Student: The target is a carrier domain-containing protein from Actinomycetes, possibly a single domain of it: MTACSAQDIQNSCGISNMPNLTEFTELRARIADIWRDLFAEPDMRIEDSDNFFALGASSLLAMRMATAVAEQCGVPLTVLTVAENPTLAGLAEQVRELAAAEGAREVGEL

The starting nanobody is: QVQLVESGGALVQPGGSLRLSCAASGFTISNYLMRWYRQAPGKEREWVAGILRGIGKANYEDSVEGRFTISRDDARNTVYLQMNSLKPEDTAVYYCAAVDIDRPSYSDSYWGQGTQVTVSS

Folding the sequences together gives this model.
Amino acid sequence: MTACSAQDIQNSCGISNMPNLTEFTELRARIADIWRDLFAEPDMRIEDSDNFFALGASSLLAMRMATAVAEQCGVPLTVLTVAENPTLAGLAEQVRELAAAEGAREVGEL
Amino acid sequence: QVQLVESGGALVQPGGSLRLSCAASGFTISNYLMRWYRQAPGKEREWVAGILRGIGKANYEDSVEGRFTISRDDARNTVYLQMNSLKPEDTAVYYCAAVDIDRPSYSDSYWGQGTQVTVSS
Repeated sequence: MTACSAQDIQNSCGISNMPNLTEFTELRARIADIWRDLFAEPDMRIEDSDNFFALGASSLLAMRMATAVAEQCGVPLTVLTVAENPTLAGLAEQVRELAAAEGAREVGEL
Repeated sequence: QVQLVESGGALVQPGGSLRLSCAASGFTISNYLMRWYRQAPGKEREWVAGILRGIGKANYEDSVEGRFTISRDDARNTVYLQMNSLKPEDTAVYYCAAVDIDRPSYSDSYWGQGTQVTVSS
């Protein structure tokens, strides 16, 4: 049996309740890049537990972050969502959940 | 009057240490991203280290990571650069800068006049 990968985990063969690691990892990387741009630190190392506001963001920077993430990830992200999920990992998970909900809404909106 | 004043530059032997200070007046550094840059003779100025406001997460250029430590003391309105294991290639004028990341153009950047660090036998 080949080593279990993030793609195999997506397959739901006994791992059904774990997040999609590939999608989460991609979203986390995109959000981290947005943070680097907003903090003007293109080489900043960002840990999963780093908190956007504890890193020194203002409400203005939070609005810009919400806008950039919403555009790049295709989700209805608001500043409130950012405030409630301020860590890199927490925000990435919330964005993944919003993306899944957007897909369900779009299909059912007929 | 807004001013950043670097101090602590000196001539040191390879392997030595220095601590640079950057004292701000006319504004409070607590609202700013603080950075150190350096410029060797004949070269472009390059970023060395940055420290965010808030909890003060630090970031470093690869060649200095593990040897240099940036810190900030917002109560004293001062930023420091502790430089250990100095090498001849660290020879440069070191500049402190303050960046307002809330402005789209970062147009409110302030710069100091620089302090000379020379690492030579």

Where do they meet?

Tutor: The target's site combines acidic D37, E41 and D50, hydrophobic F39, M44, L55 and L61, and exposed loop backbone. All three of the binder's CDR loops reach it. Numbering runs sequentially along each chain, without an antibody scheme. Every structure and outcome here is computed, and none has experimental confirmation.

Student: What does I55V/N59S/D102N do? Binder I55 lies against target A54 with a hydrogen bond between their backbones, N59 touches target M44, and D102 hydrogen-bonds to target S58.

Tutor: The modelled interface deteriorates, so the start remains the working design. No reliable pose emerges, and the three mutations cannot be judged separately.

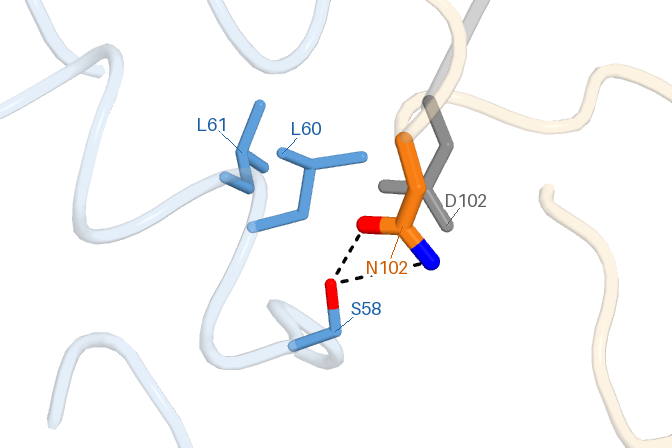
D102N near target S58, L60 and L61, with the old side chain gray, the new one orange and target residues blue. Each close-up shows one of several predicted models, with close polar atoms joined by dashes; the discussion ignores those that don't recur across predictions.

Student: What about I55F alone, at that contact with target A54?

Tutor: It is disfavored by the calculation. The binder's placement becomes uncertain; perhaps an aromatic ring is too bulky where the backbones meet.

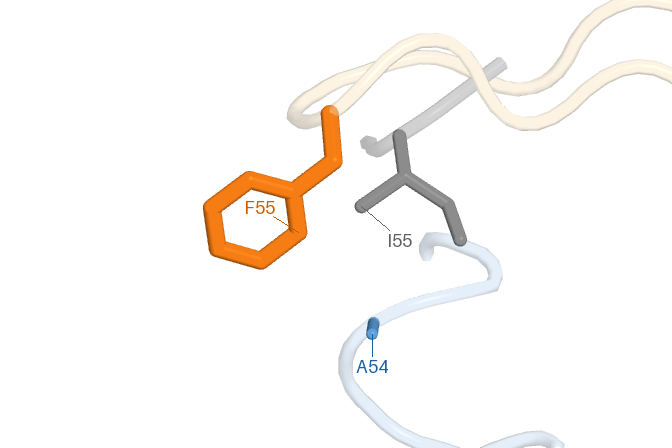
I55F beside target A54.

Student: Next door, binder G54 only grazes target A54. How does G54Y fare?

Tutor: Computed binding goes down, with no dependable pose. Glycine may allow a CDR2 turn or a close approach that tyrosine hinders.

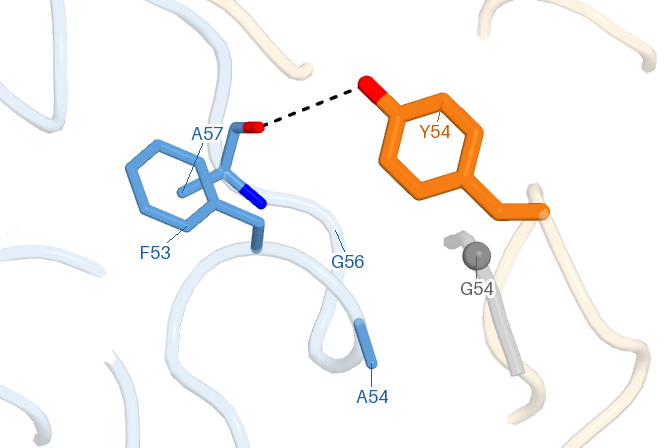
G54Y with target F53, A54 and G56.

Student: And I55V/N59S/D108P? Binder I55 and N59 touch target A54 and M44 respectively, while D108 has no consistent partner.

Tutor: That is a predicted gain, and it becomes the working design. Binder V55 keeps both interactions with target A54, S59 only brushes target E41 and M44, and binder Y106 now rests against target D37. Comparison with the first variant suggests that D102N hurts, that D108P helps, perhaps by stiffening CDR3, or both.

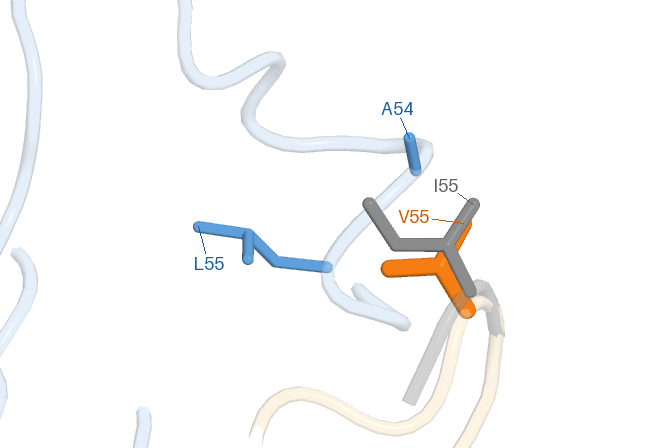
I55V near target A54 and L55.

Student: Binder Y106 now contacts target D37 and A40 and hydrogen-bonds to the D37 backbone. What happens with Y106G?

Tutor: The result is a predicted loss. Glycine keeps only a faint contact with target A40, so this position probably needs a side chain that can reach across.

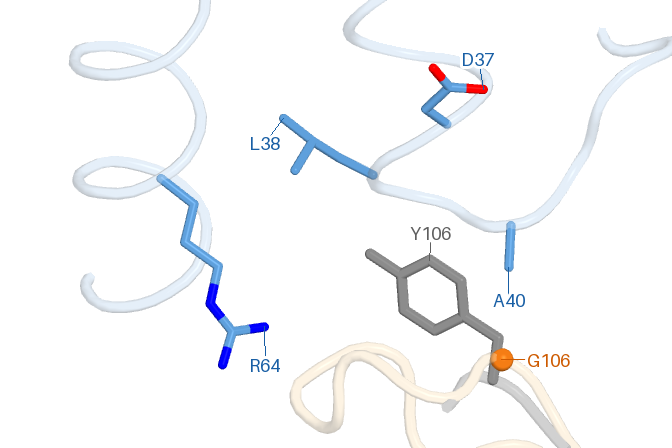
Y106G with target D37, L38 and A40.

Student: Binder R35 forms a salt bridge with target E41 and a hydrogen bond to the backbone of target A40. What about R35E?

Tutor: Computed binding goes down sharply, and no convincing pose remains. Glutamate would likely repel target E41, and it cannot donate arginine's hydrogen bond.

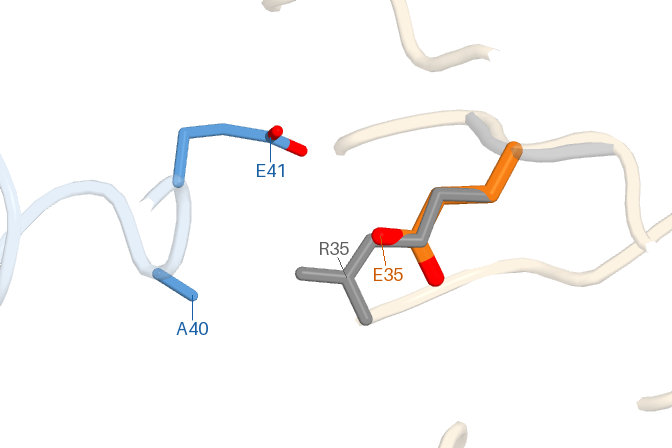
R35E laid onto the working design's pose, beside target A40 and E41.

Student: Consider R35L/L52I/D102I. Besides those R35 contacts, binder L52 sits against target F39 and L55, and D102 hydrogen-bonds to target S58 and, through backbone, target R64.

Tutor: The calculation strongly disfavors it and cannot place the binder reliably. Replacing charged hydrogen-bonding groups with hydrocarbon is a plausible cause, though each mutation's share is unknown.

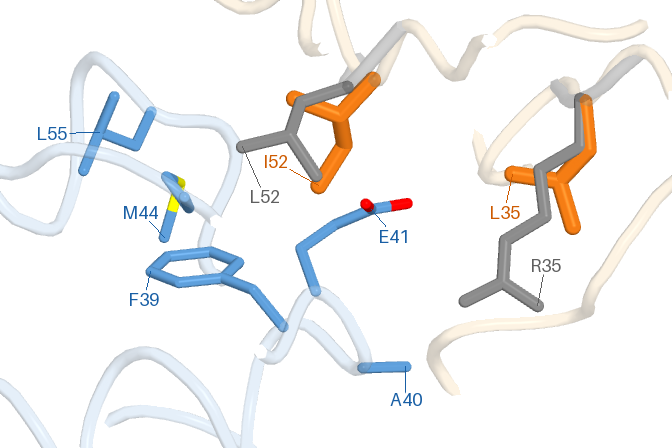
L52I and R35L overlaid on the working design's pose, near target F39, E41 and L55.

Student: How about L33N/R53L/R103S? Binder L33 leans on target A40 and E41, R53 touches target G56 and hydrogen-bonds to its backbone, and R103 scarcely reaches target R64.

Tutor: It brings a large predicted loss. Binder N33 merely skims target F39, L53 touches target G56 without the hydrogen bond, and S103 stays marginal. Binder I101 also loses target F39, and Y106 loses its bond to target D37, suggesting a disturbance that spreads beyond the mutated positions.

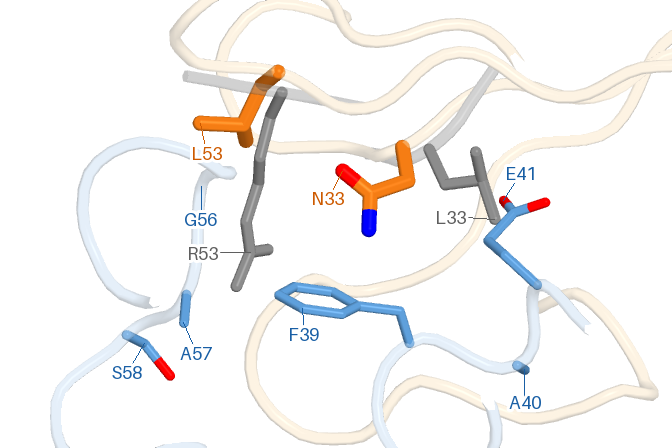
R53L and L33N with target F39, A40, E41 and G56.

Student: What comes of G50I/L52P/V55L? Binder G50 lightly touches target E41, L52 contacts target F39 and L55, and V55 pairs with target A54.

Tutor: The modelled interface deteriorates badly, leaving no trustworthy pose. Proline could distort CDR2 and the larger side chains could crowd it, but this variant cannot separate those effects.

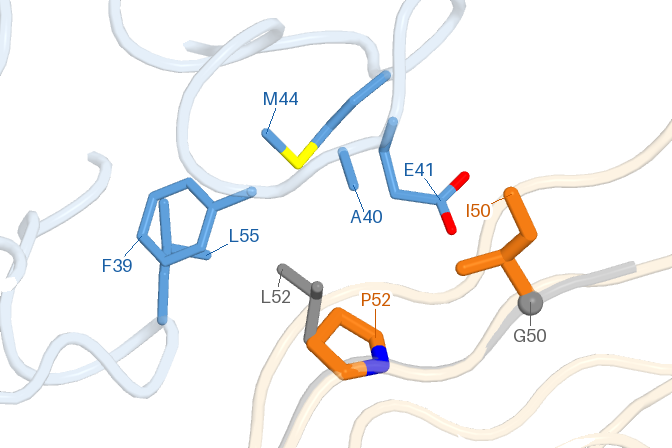
L52P and G50I placed on the working design's pose, near target F39, E41 and L55.

Student: Back at the binder arginine that holds target A40 and E41, what does R35V do?

Tutor: Computed binding falls steeply, and the pose is unresolved. Valine is uncharged, so repulsion is probably not the whole explanation for R35E: losing arginine's contacts seems costly in itself.

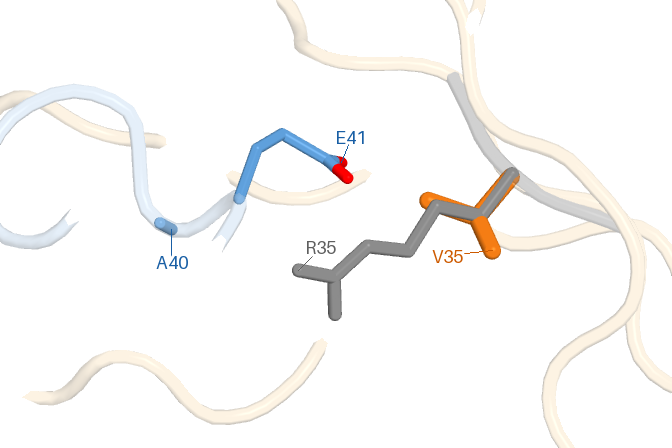
R35V superimposed on the working design's pose, with target A40 and E41.

Student: And Y106K, replacing the ring that lies against target D37 and A40?

Tutor: The modelled interface improves, and this becomes the working design. Binder K106 keeps the contact with target A40 and forms a salt bridge with target D37. Lysine offers reach and a positive charge, which plausibly suits this acidic stretch.

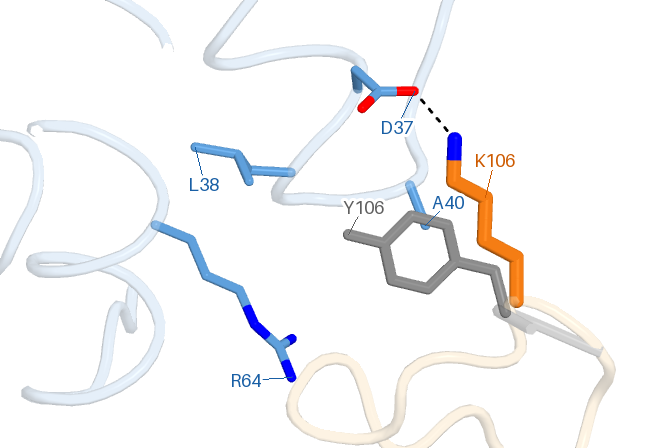
Y106K among target D37, L38, A40 and R64.

Student: From there, what about L33H/S59W/K106H? Binder L33 touches target A40 and E41, S59 grazes target E41, D43 and M44, and K106 has that salt bridge.

Tutor: It is heavily disfavored by the calculation. Yet binder H33 contacts target F39 and E41, W59 hydrogen-bonds to target E41 and covers target D43 and M44, and H106 touches target D37, L38 and A40, trading the salt bridge for a bond to the D37 backbone. The lost charge may matter, but these contacts do not readily explain so large a drop.

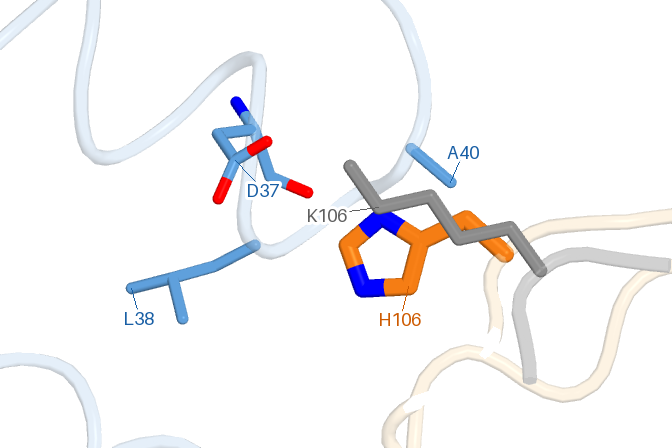
K106H beside target D37, L38 and A40.

Student: R35S puts a small polar group in place of the arginine bonded to target A40 and E41. What follows?

Tutor: A large predicted loss, with no settled pose. Serine can hydrogen-bond, but it is uncharged and presumably too short to reach those partners.

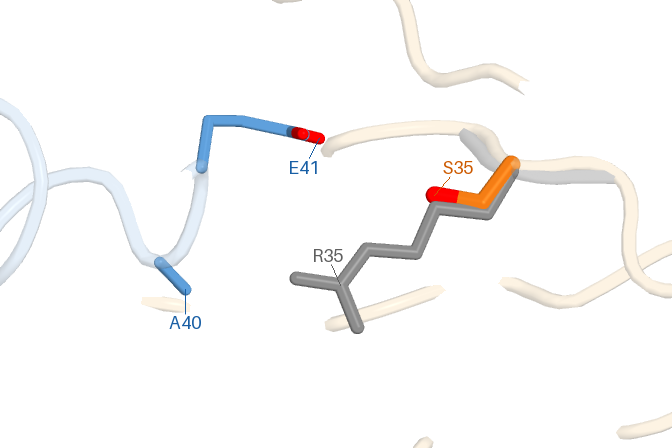
R35S laid onto the working design's pose, near target A40 and E41.

Student: Take G50N/K57F/I101M. Binder G50 skims target E41, and I101 rests on target F39 and L61. Binder K57 lies along target M44 and L55, bonds to the backbone of target R45 and pairs with target D50.

Tutor: Computed binding goes far down, and the placement is unreliable. Phenylalanine can make neither lysine's salt bridge nor its hydrogen bond, which is one likely cost, although the other mutations may contribute.

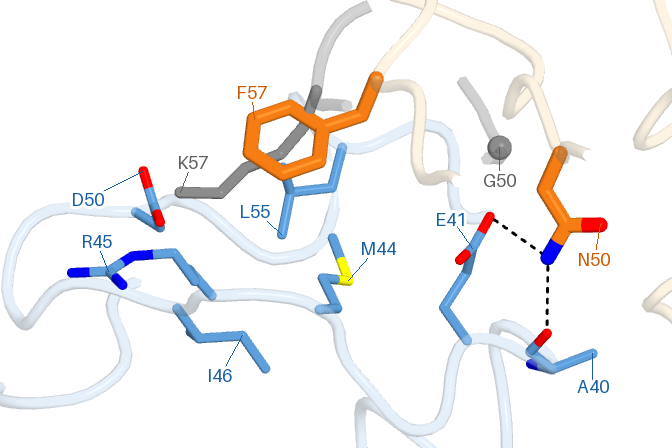
K57F and G50N with target E41, M44, R45, D50 and L55.

Student: How does L33N/R53L/R103S behave with K106 present? Binder L33 still touches target A40 and E41, R53 bonds to target G56, and R103 brushes target R64.

Tutor: Again the modelled interface deteriorates greatly. Binder N33 hydrogen-bonds to the backbone of target F39, L53 stays against target G56, S103 has no stable contact, and D102 picks up target L60. The new contacts may not repay the lost leucine packing, but no mutation is isolated.

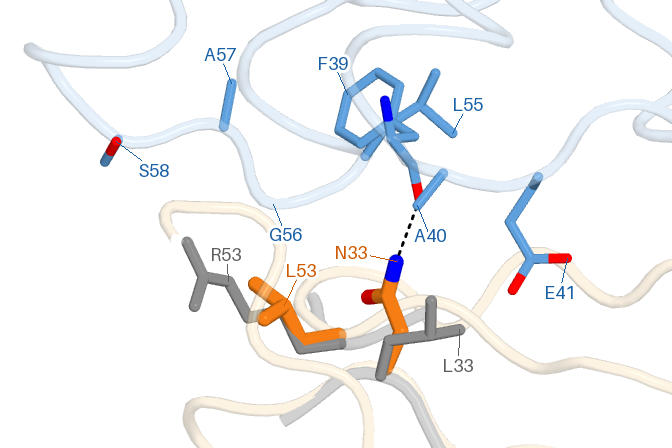
R53L and L33N near target F39, E41, L55 and G56.

Student: What about R53M alone, where the arginine touches target G56 and bonds to its backbone?

Tutor: It is favored by the calculation and joins the working design. Binder M53 lies against target G56 without the hydrogen bond, and D102 gains target L60, while L52 loses target L55. Binder K106 gives up its salt bridge, bonds to the backbone of target L38 and approaches the similarly charged target R64. These mixed changes leave the gain unexplained, but the arginine's hydrogen bond appears dispensable, so its loss alone is unlikely to account for L33N/R53L/R103S.

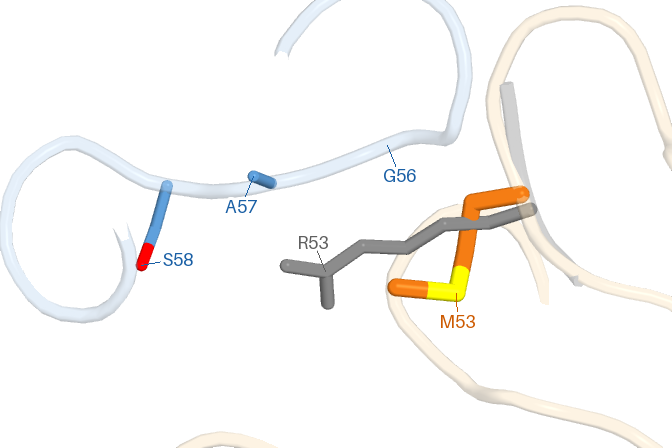
R53M beside target G56, A57 and S58.

Student: And R35Y, at the position that engages target A40 and E41?

Tutor: The predicted loss is severe, with no credible pose. Like glutamate, valine and serine, tyrosine lacks a long, positively charged side chain, which is probably what target E41 calls for.

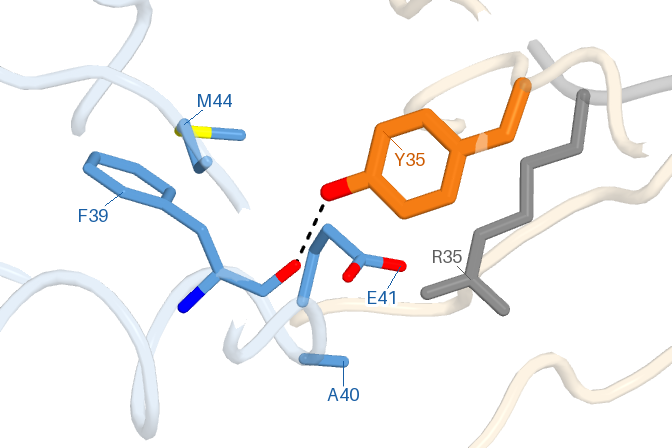
R35Y overlaid on the working design's pose, with target F39, A40 and E41.

Student: Binder K106 now touches target A40, bonds to the backbone of target L38 and sits near target R64. What does K106Y do?

Tutor: Computed binding goes down. Tyrosine keeps target A40 but loses the hydrogen bond, although binder L52 regains target L55. Lysine is thus preferred even without its salt bridge, perhaps for its flexible reach and general attraction to an acidic surface.

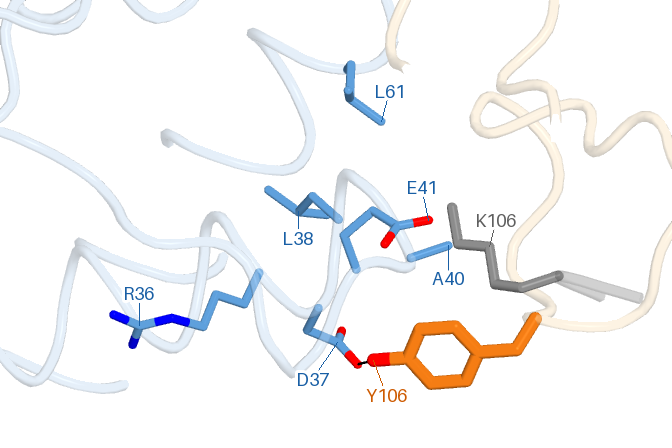
K106Y near target D37, L38 and A40.

Student: Which design ranks highest overall?

Tutor: The one carrying R53M/I55V/N59S/Y106K/D108P: QVQLVESGGALVQPGGSLRLSCAASGFTISNYLMRWYRQAPGKEREWVAGILMGVGKASYEDSVEGRFTISRDDARNTVYLQMNSLKPEDTAVYYCAAVDIDRPSKSPSYWGQGTQVTVSS

The calculation favors it greatly over the start, though confidence in its predicted interface is moderate.

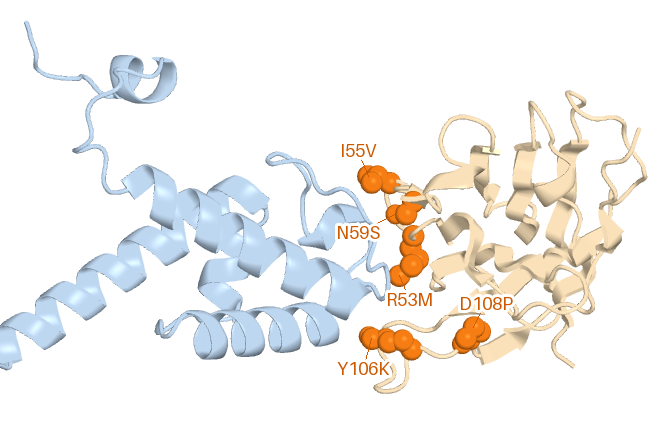
The whole final complex, with the target pale blue, the binder pale orange and side chains that differ from the start as orange spheres.

Student: So what does this target want from a binder?

Tutor: The predictions favor long, positive side chains facing its acidic surface and exposed backbone. The clearest case is binder R35, at target E41 and A40, followed by lysine at binder position 106. Salt bridges from binder K57 to target D50 and from binder E65 to target R45 also feature, though neither is tested alone.

Around them, the model places hydrophobic binder residues: L33 on target A40 and E41, L52 on target F39 and M44, and I101 on target F39 and L61. Binder D102 adds a hydrogen bond to target S58. Support for keeping these comes only from contacts and combined mutations. At the CDR2 tip, the predictions favor methionine at 53, glycine at 54 and a compact branched residue at 55, close against target A54 and G56.

They disfavor replacing binder R35, stripping the side chain from position 106, and putting aromatic rings at 54 or 55. Extra contacts alone do not guarantee a predicted gain.